A valine in a loop of the MxaD protein, with a glutamate beside it, marked a target site where nonpolar and acidic groups lay close together. The site took in several loops and a helix rich in alanine.

The target sequence was: MKKRSFMSMALAVTLVPGVALAHGPTRQKITLTTEVAAEPAEVWARIGDFQDMSWHPAVHSSTGENGNEIDATRVLSLGAADGPTISEILYKYSDEKMSYSYRITDVLVEVLPVTNYSSHLTVKARDGGGSVIEWRGAFYRGYPNNDPPEDLNDEAAIAAVSAVYQAGLDALTTAFGAPDS

The starting minibinder, which met the site with two helices, was: EEEEGRRRRRRRRRRRRLRKILDFYEYMLDILRRPPKGASKKERKLYKEMLRKYLKILKKLQKQ

Here is the predicted structure of the unmutated complex.
Amino acid sequence: MKKRSFMSMALAVTLVPGVALAHGPTRQKITLTTEVAAEPAEVWARIGDFQDMSWHPAVHSSTGENGNEIDATRVLSLGAADGPTISEILYKYSDEKMSYSYRITDVLVEVLPVTNYSSHLTVKARDGGGSVIEWRGAFYRGYPNNDPPEDLNDEAAIAAVSAVYQAGLDALTTAFGAPDS
Amino acid sequence: EEEEGRRRRRRRRRRRRLRKILDFYEYMLDILRRPPKGASKKERKLYKEMLRKYLKILKKLQKQ
């Protein structure tokens, strides 16, 4: 009598828990623009003073030190005189290029859900007259470690910075007028 | 008693900070509810997405 030895193939479906291989945050970059009827010199005269961000509707007041010098500082009070603040430092400035660059040195992530934020604000001549105002940001999410909460993830950072940029650029279009096509 | 005084001062400062943050969020929501006249379909969609995400953050802060 033949003994048939079947190796019992127990199909064990082993569910290995997925370990999310988390890496450091991805640097997010956004650029928003608006077109205005005013010529570049007029626009730059309004927005090219690092110490004066009163053109932005969310900024109740801005104060700081050292004007437009490298390492000049500003503190923005948001919404009200005693509102939450953003502290910033200027690291690049050119009247000739009508551009400056700055970093955030202090902000609560509940206020702006970013870390390691830098930005550039530039005025350019528009083809056919008027100006293009360009606002660029580069940042990480507010919770840079793995598994960020939804309010501190990449999407929250992009949405919050985009909201700030869009609000400011729209206010400048209102103030300077949209260009004729 | 001294420790209780420090706890009361910390709670007061935290409540003031949170109130200011909530007021800022309400201010930004007011802006985001009013896209500029003549805004494109793409711009109106961006405003709606920003509004939704701002409301979510505000709701979370109100629970703290």

Every structure and binding outcome described here came from computational prediction, and none was measured. Each mutant was made from, and compared with, the best binder so far, called the parent sequence.

The first mutant had asparagine in place of Tyr25 and arginine in place of Lys60. The tyrosine had touched target Val111 and hydrogen-bonded to the backbone of target Glu110, while the lysine had formed a salt bridge with target Asp151. Compared with the parent sequence, the pair produced far looser predicted binding. No reliable pose emerged, and neither edit could be blamed alone.

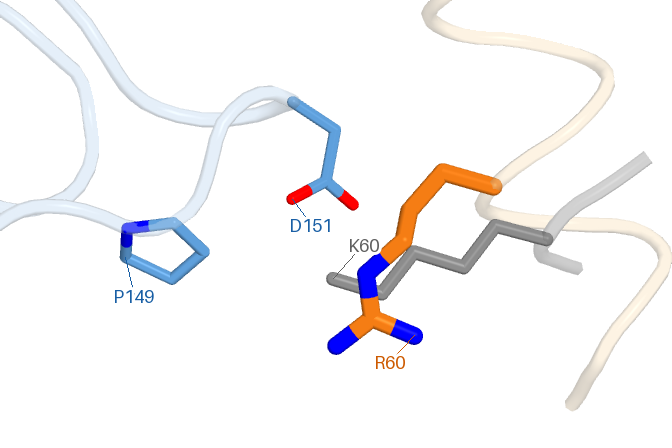
Arginine in place of Lys60 is shown near target Pro149 and Asp151, with the old side chain gray, the new one orange and target residues blue. Each close-up shows one of several predicted models, with close polar atoms joined by dashes; the discussion ignores those that don't recur across predictions.

Next came asparagine in place of Lys53, which had rested against Glu155 and Ala159 on the target helix. With this edit present, the binder's hold was predicted to loosen. Asparagine reached only the alanine, suggesting that it offered less packing surface than lysine's hydrocarbon stem.

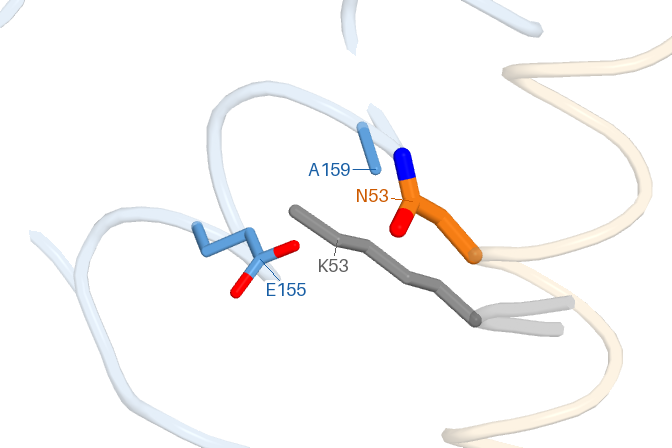
Asparagine in place of Lys53 is shown with target Glu155 and Ala159.

Methionine was then put in place of Phe24, whose ring had sat among target Leu78, Pro84 and Val111. The direction of predicted binding was steeply downward. The binder could not be placed with confidence, and perhaps a flexible chain was a poor substitute for a broad, rigid ring.

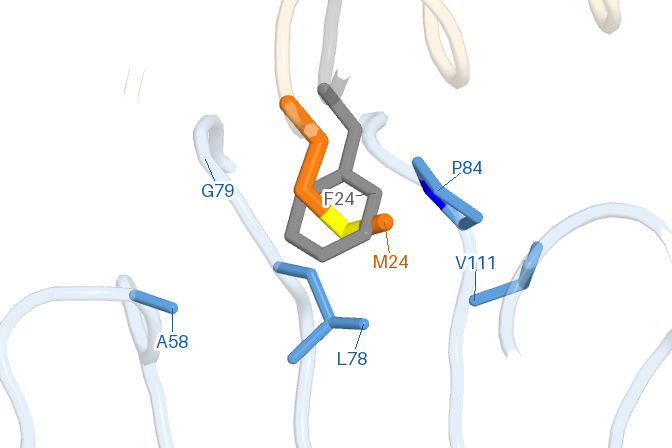
Methionine in place of Phe24 is shown with target Leu78, Pro84 and Val111.

Another mutant carried asparagine in place of Tyr27, which had covered target Pro57, Ala58 and Gly79 and hydrogen-bonded to the proline's backbone. The expected effect on affinity was detrimental. Asparagine only grazed those residues, probably being too small and polar to cover them.

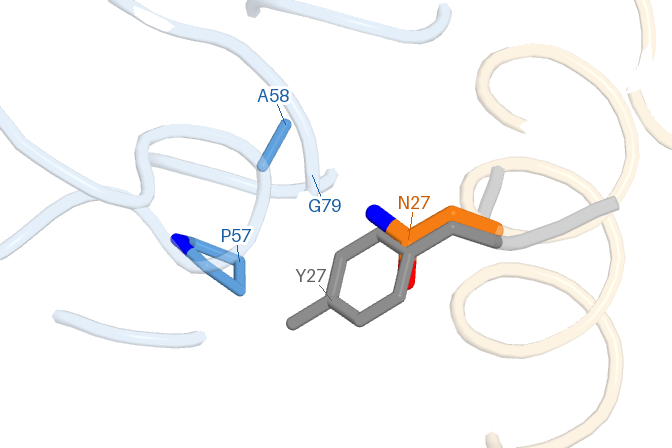
Asparagine in place of Tyr27 is shown with target Pro57, Ala58 and Gly79.

Glycine was tried in place of Ile21, which had leaned on target Glu110 and Val111. Against the parent sequence, it gave much looser modelled binding. There was no dependable pose to inspect, but glycine removes the side chain and tends to destabilize helices, and either could have mattered.

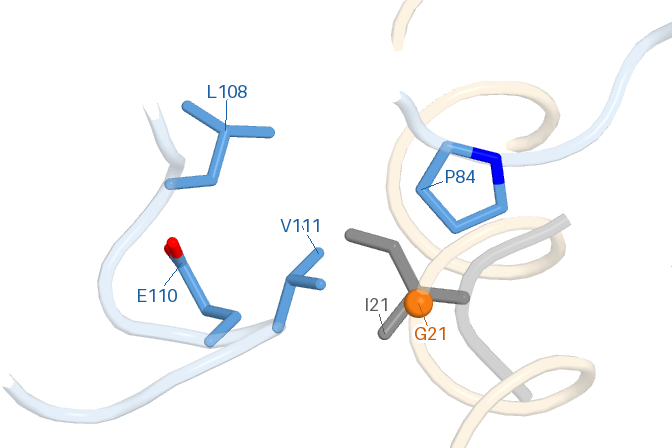
Glycine in place of Ile21 is shown with target Pro84, Glu110 and Val111.

Isoleucine then went in place of both Tyr27 and Lys56. The tyrosine had lain over target Pro57, Ala58 and Gly79, and the lysine had made a salt bridge with target Glu150. Provided both edits were present, the hold was predicted to tighten, and this mutant became the parent sequence. Ile27 still touched target Ala58 and Gly79, and Ile56 touched target Glu150, although the old hydrogen bond and salt bridge were gone. Elsewhere, binder Lys20 gained a salt bridge with target Asp82, and binder Ile21 reached target Pro84. Nonpolar packing apparently sufficed at the edited positions, though their separate contributions were unknown.

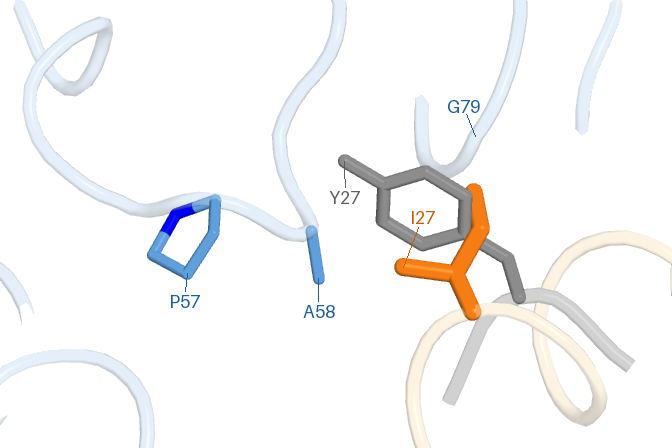
Isoleucine in place of Tyr27 is shown with target Pro57, Ala58 and Gly79.

The new parent sequence received glutamate in place of Lys20, the partner of target Asp82, and isoleucine in place of Met28, which had touched target Ala163 and Val164. Predicted binding moved sharply downward. No trustworthy pose remained. Repulsion from the aspartate was a plausible cause, as was the poor fit of a branched side chain against the target helix.

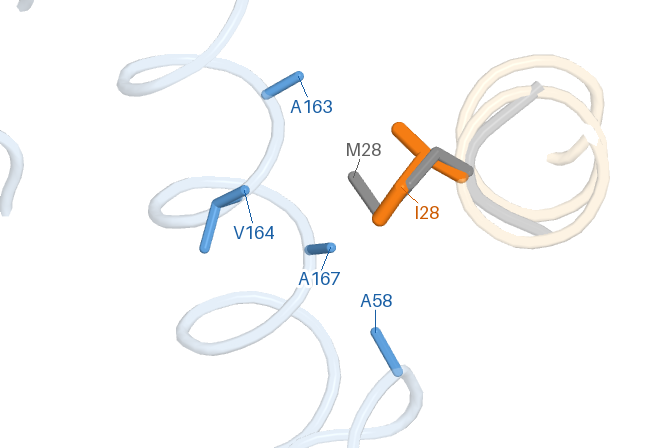
Isoleucine in place of Met28 is shown with target Ala163, Val164 and Ala167.

Glutamate in place of Ile21 was paired with leucine in place of Tyr47. The isoleucine had contacted target Pro84, Glu110 and Val111, while the tyrosine had touched target Gln166 and hydrogen-bonded to target Asp170. The computed effect on affinity was severely detrimental. The binder's placement became uncertain. As with glycine, lost packing at position 21 could explain this, although leucine also lacked the tyrosine's hydroxyl.

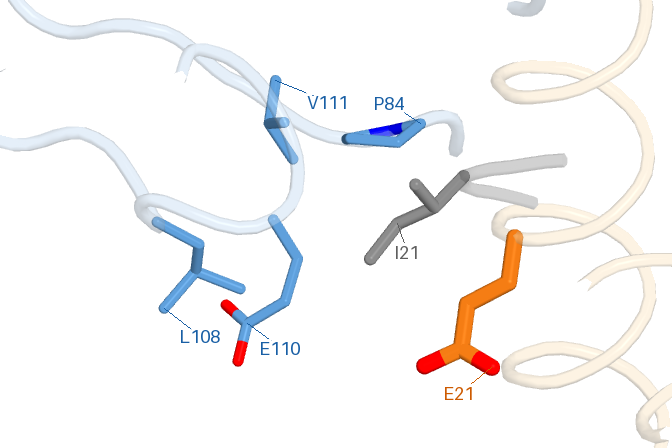
Glutamate in place of Ile21 is shown with target Pro84, Glu110 and Val111.

The following mutant had arginine in place of Lys20, which had paired with target Asp82, and lysine in place of Ile56, which had touched target Glu150. Relative to the parent sequence, it produced far looser predicted binding. Yet both new residues formed salt bridges with those partners, and the arginine also reached target Gly83. Binder Tyr25 gained contact with target Glu110 but lost a hydrogen bond to the backbone of target Val111. These contacts did not readily explain so large a decline.

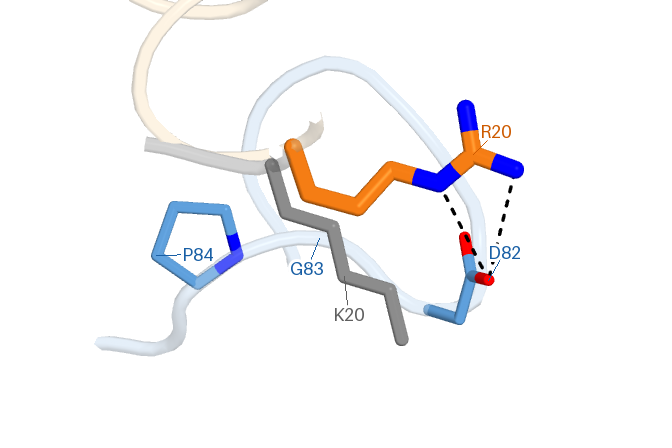
Arginine in place of Lys20 is shown with target Asp82, Gly83 and Pro84.

Serine was put in place of Gln64, the binder's terminal residue, which had made no lasting contact with the target. With serine present, the hold was expected to loosen. The new residue made no lasting contact either, so the interface offered no explanation.

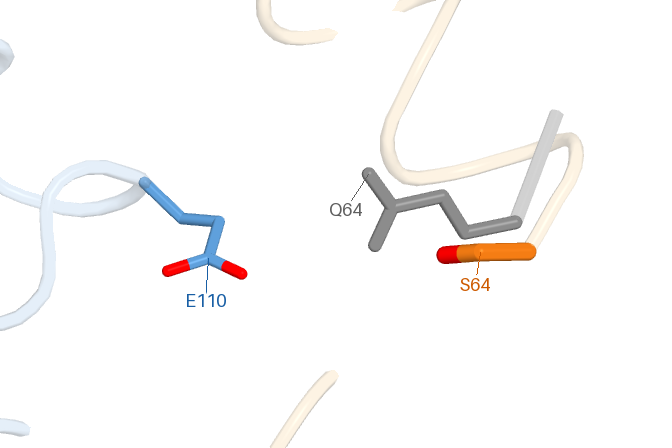
Serine in place of Gln64 is shown with target Glu110.

Phenylalanine in place of Tyr54 came together with leucine in place of Ile57. The tyrosine had rested on target Ala160 and Ala163, and the isoleucine on target Asp151 and Ala156. The direction of modelled binding was downward. Leu57 kept the same partners, but Phe54 lost target Ala160, and binder Tyr25 again lost its bond to target Val111. The helices may have seated less well, through either edit or both.

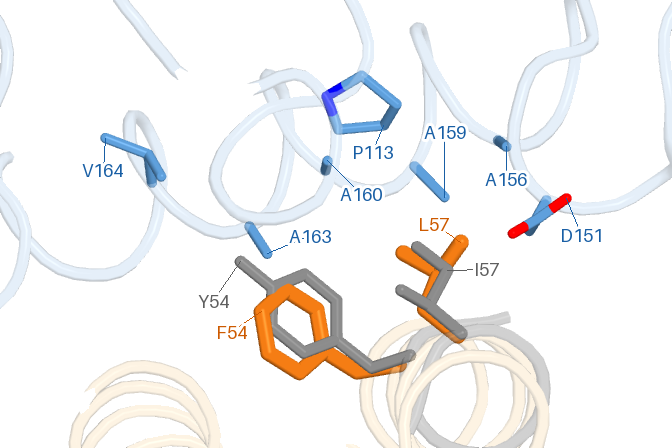
Phenylalanine in place of Tyr54 and leucine in place of Ile57 are shown with target Asp151, Ala156, Ala160 and Ala163.

Glutamate in place of Phe24 was combined with lysine in place of Ile56. In the parent sequence, the ring had touched target Ala58, Leu78 and Val111, and the isoleucine target Glu150. The predicted effect on affinity was strongly detrimental. No convincing pose was found. A charge probably suited the ring's nonpolar surroundings badly, but lysine at position 56 had already featured in a large decline and could have contributed.

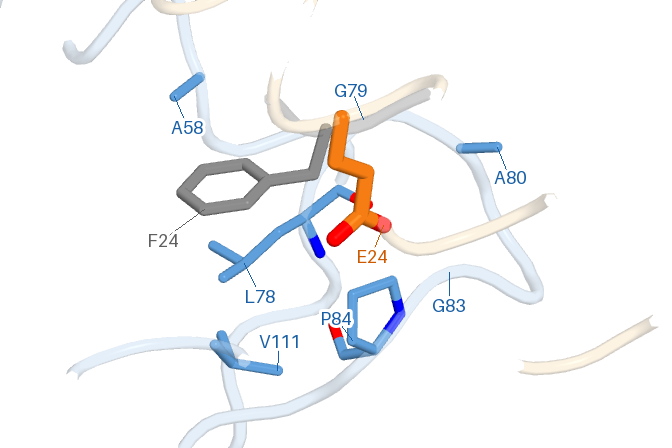
Glutamate in place of Phe24, overlaid on the pose of the parent sequence, is shown with target Ala58, Leu78 and Val111.

Aspartate went in place of Arg17, and glutamate in place of Tyr25. The arginine had formed a salt bridge with target Glu110, and the tyrosine had hydrogen-bonded to the backbone of target Glu110 and Val111. Set beside the parent sequence, this mutant gave much looser computed binding. Its pose was unresolved. Both edits brought negative charge toward an acidic loop, so repulsion may have compounded the loss of those bonds.

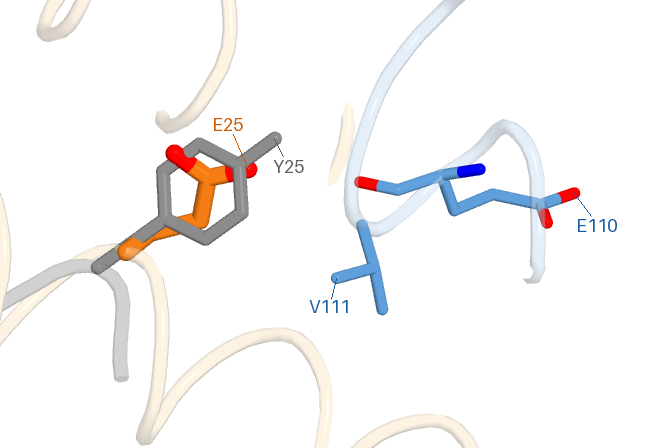
Glutamate in place of Tyr25 is shown with target Glu110 and Val111.

Leucine was then tried alone in place of Tyr54, the neighbor of target Ala160 and Ala163. Given this edit, the hold was predicted to tighten greatly, and the mutant became the parent sequence. Leu54 touched only target Ala163. Binder Leu32 gained contact with target Gln166, while binder Tyr25 gave up its bond to target Glu110 and kept the one to target Val111. A compact aliphatic side chain may have let the binder settle against the alanine-rich helix better than an aromatic ring did.

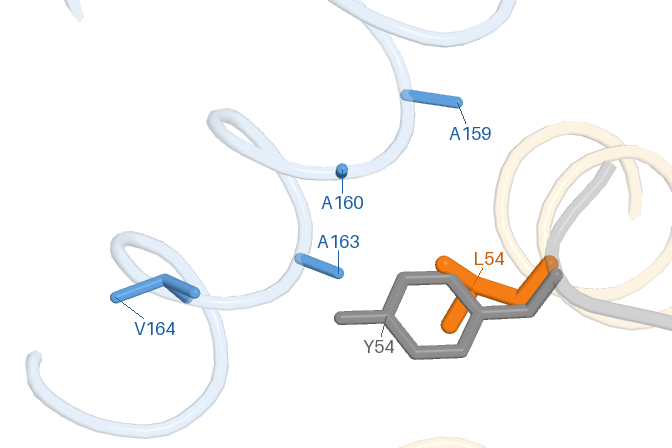
Leucine in place of Tyr54 is shown with target Ala159, Ala160, Ala163 and Val164.

The next mutant had valine in place of Ile31, which had touched target Pro57 and Ala167, and serine in place of Pro36, a loop residue lying against target Asp170. Predicted binding went downward. Val31 kept its partners, but Ser36 made no steady contact. The binder shifted, its Leu46 meeting target Ala159 and Ser162 as its Tyr47 lost hydrogen bonds to target Gln166 and Asp170. Either a smaller side chain or a more flexible loop could have allowed the movement.

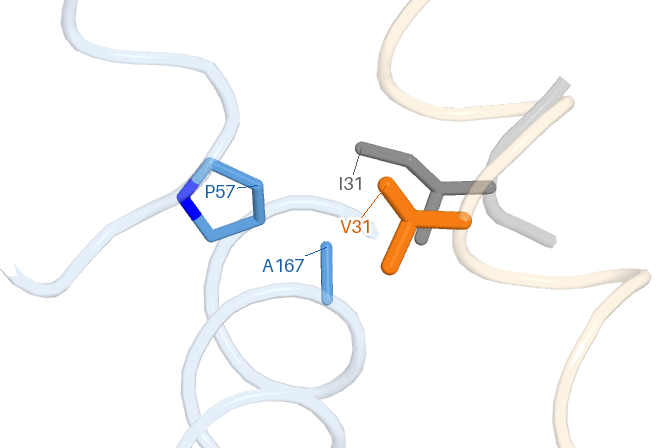
Valine in place of Ile31 is shown with target Pro57 and Ala167.

Leucine was put in place of Tyr25, which had hydrogen-bonded to the backbone of target Val111. The expected effect on affinity was heavily detrimental. Leu25 scarcely reached target Glu110, and although binder Lys20 and Phe24 gained contacts, binder Ile27, Met28 and Leu32 lost some. The tyrosine's reach and hydroxyl probably helped to position the whole first helix.

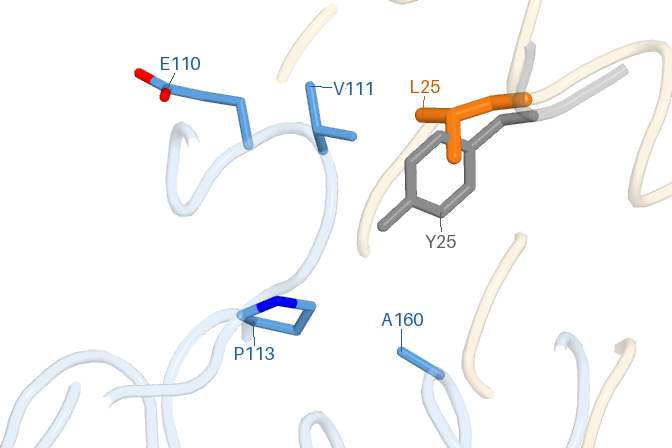
Leucine in place of Tyr25 is shown with target Glu110, Val111 and Pro113.

Leucine in place of Ile31 was joined by valine in place of Lys53. The isoleucine had contacted target Pro57 and Ala167, and the lysine target Ala159. Compared with the parent sequence, the pair produced tighter predicted binding, and both edits were kept. Leu31 retained the same partners, while Val53 lay against target Glu155, Ala156 and Ala159. Binder Arg52 gained a salt bridge with target Glu155, although binder Glu49 also drew near that like charge, and binder Phe24, Met28 and Pro36 lost some contact. Broader packing on the target helix may have outweighed these costs, but neither edit was tested alone.

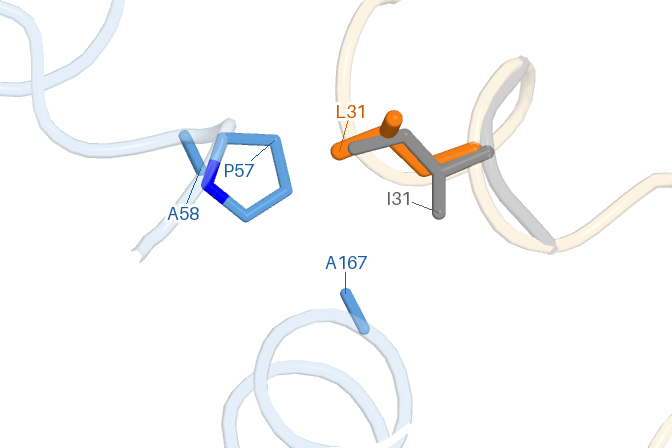
Leucine in place of Ile31 is shown with target Pro57, Ala58 and Ala167.

This mutant was the best design overall. It carried Ile27, Leu31, Val53, Leu54 and Ile56, had a confidently modelled interface, and was predicted to bind far better than the starting minibinder.

Its sequence was: EEEEGRRRRRRRRRRRRLRKILDFYEIMLDLLRRPPKGASKKERKLYKEMLRVLLIILKKLQKQ

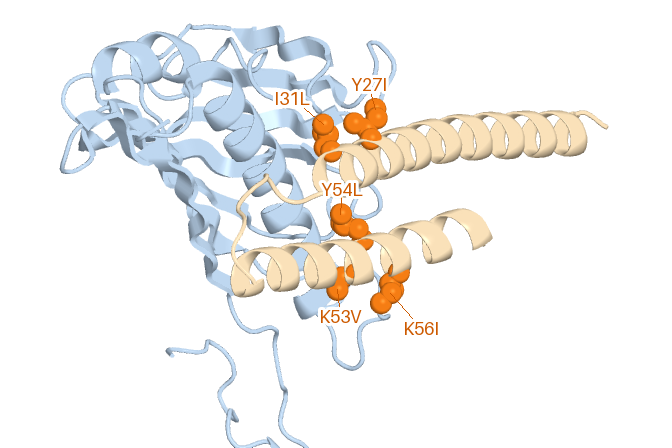
The final complex is shown with the target pale blue, the binder pale orange and the side chains that differ from the start as orange spheres.

On the binder's first helix, the predictions favored isoleucine at position 21 and phenylalanine at 24 against the target's nonpolar loop residues, and tyrosine at 25 to reach the backbone of target Val111. A lone edit at any of these sharply weakened predicted binding. Nonpolar side chains at binder positions 27, 28, 31 and 32 extended this surface, with binder Lys20 paired to target Asp82 at its edge.

On the second helix, the clearest preference was for leucine over tyrosine at position 54, facing target Ala163. The favored design also had branched aliphatic residues at 53, 56 and 57, and Tyr47 bonded to target Gln166 and Asp170, though the gains at binder positions 27, 31, 53 and 56 came only in pairs. The predictions disfavored asparagine at 27 or 53 and, on the evidence of paired edits, acidic residues along the first helix's contact face. Added salt bridges did not ensure better predicted binding, and well-fitted nonpolar side chains appeared to suit this site best.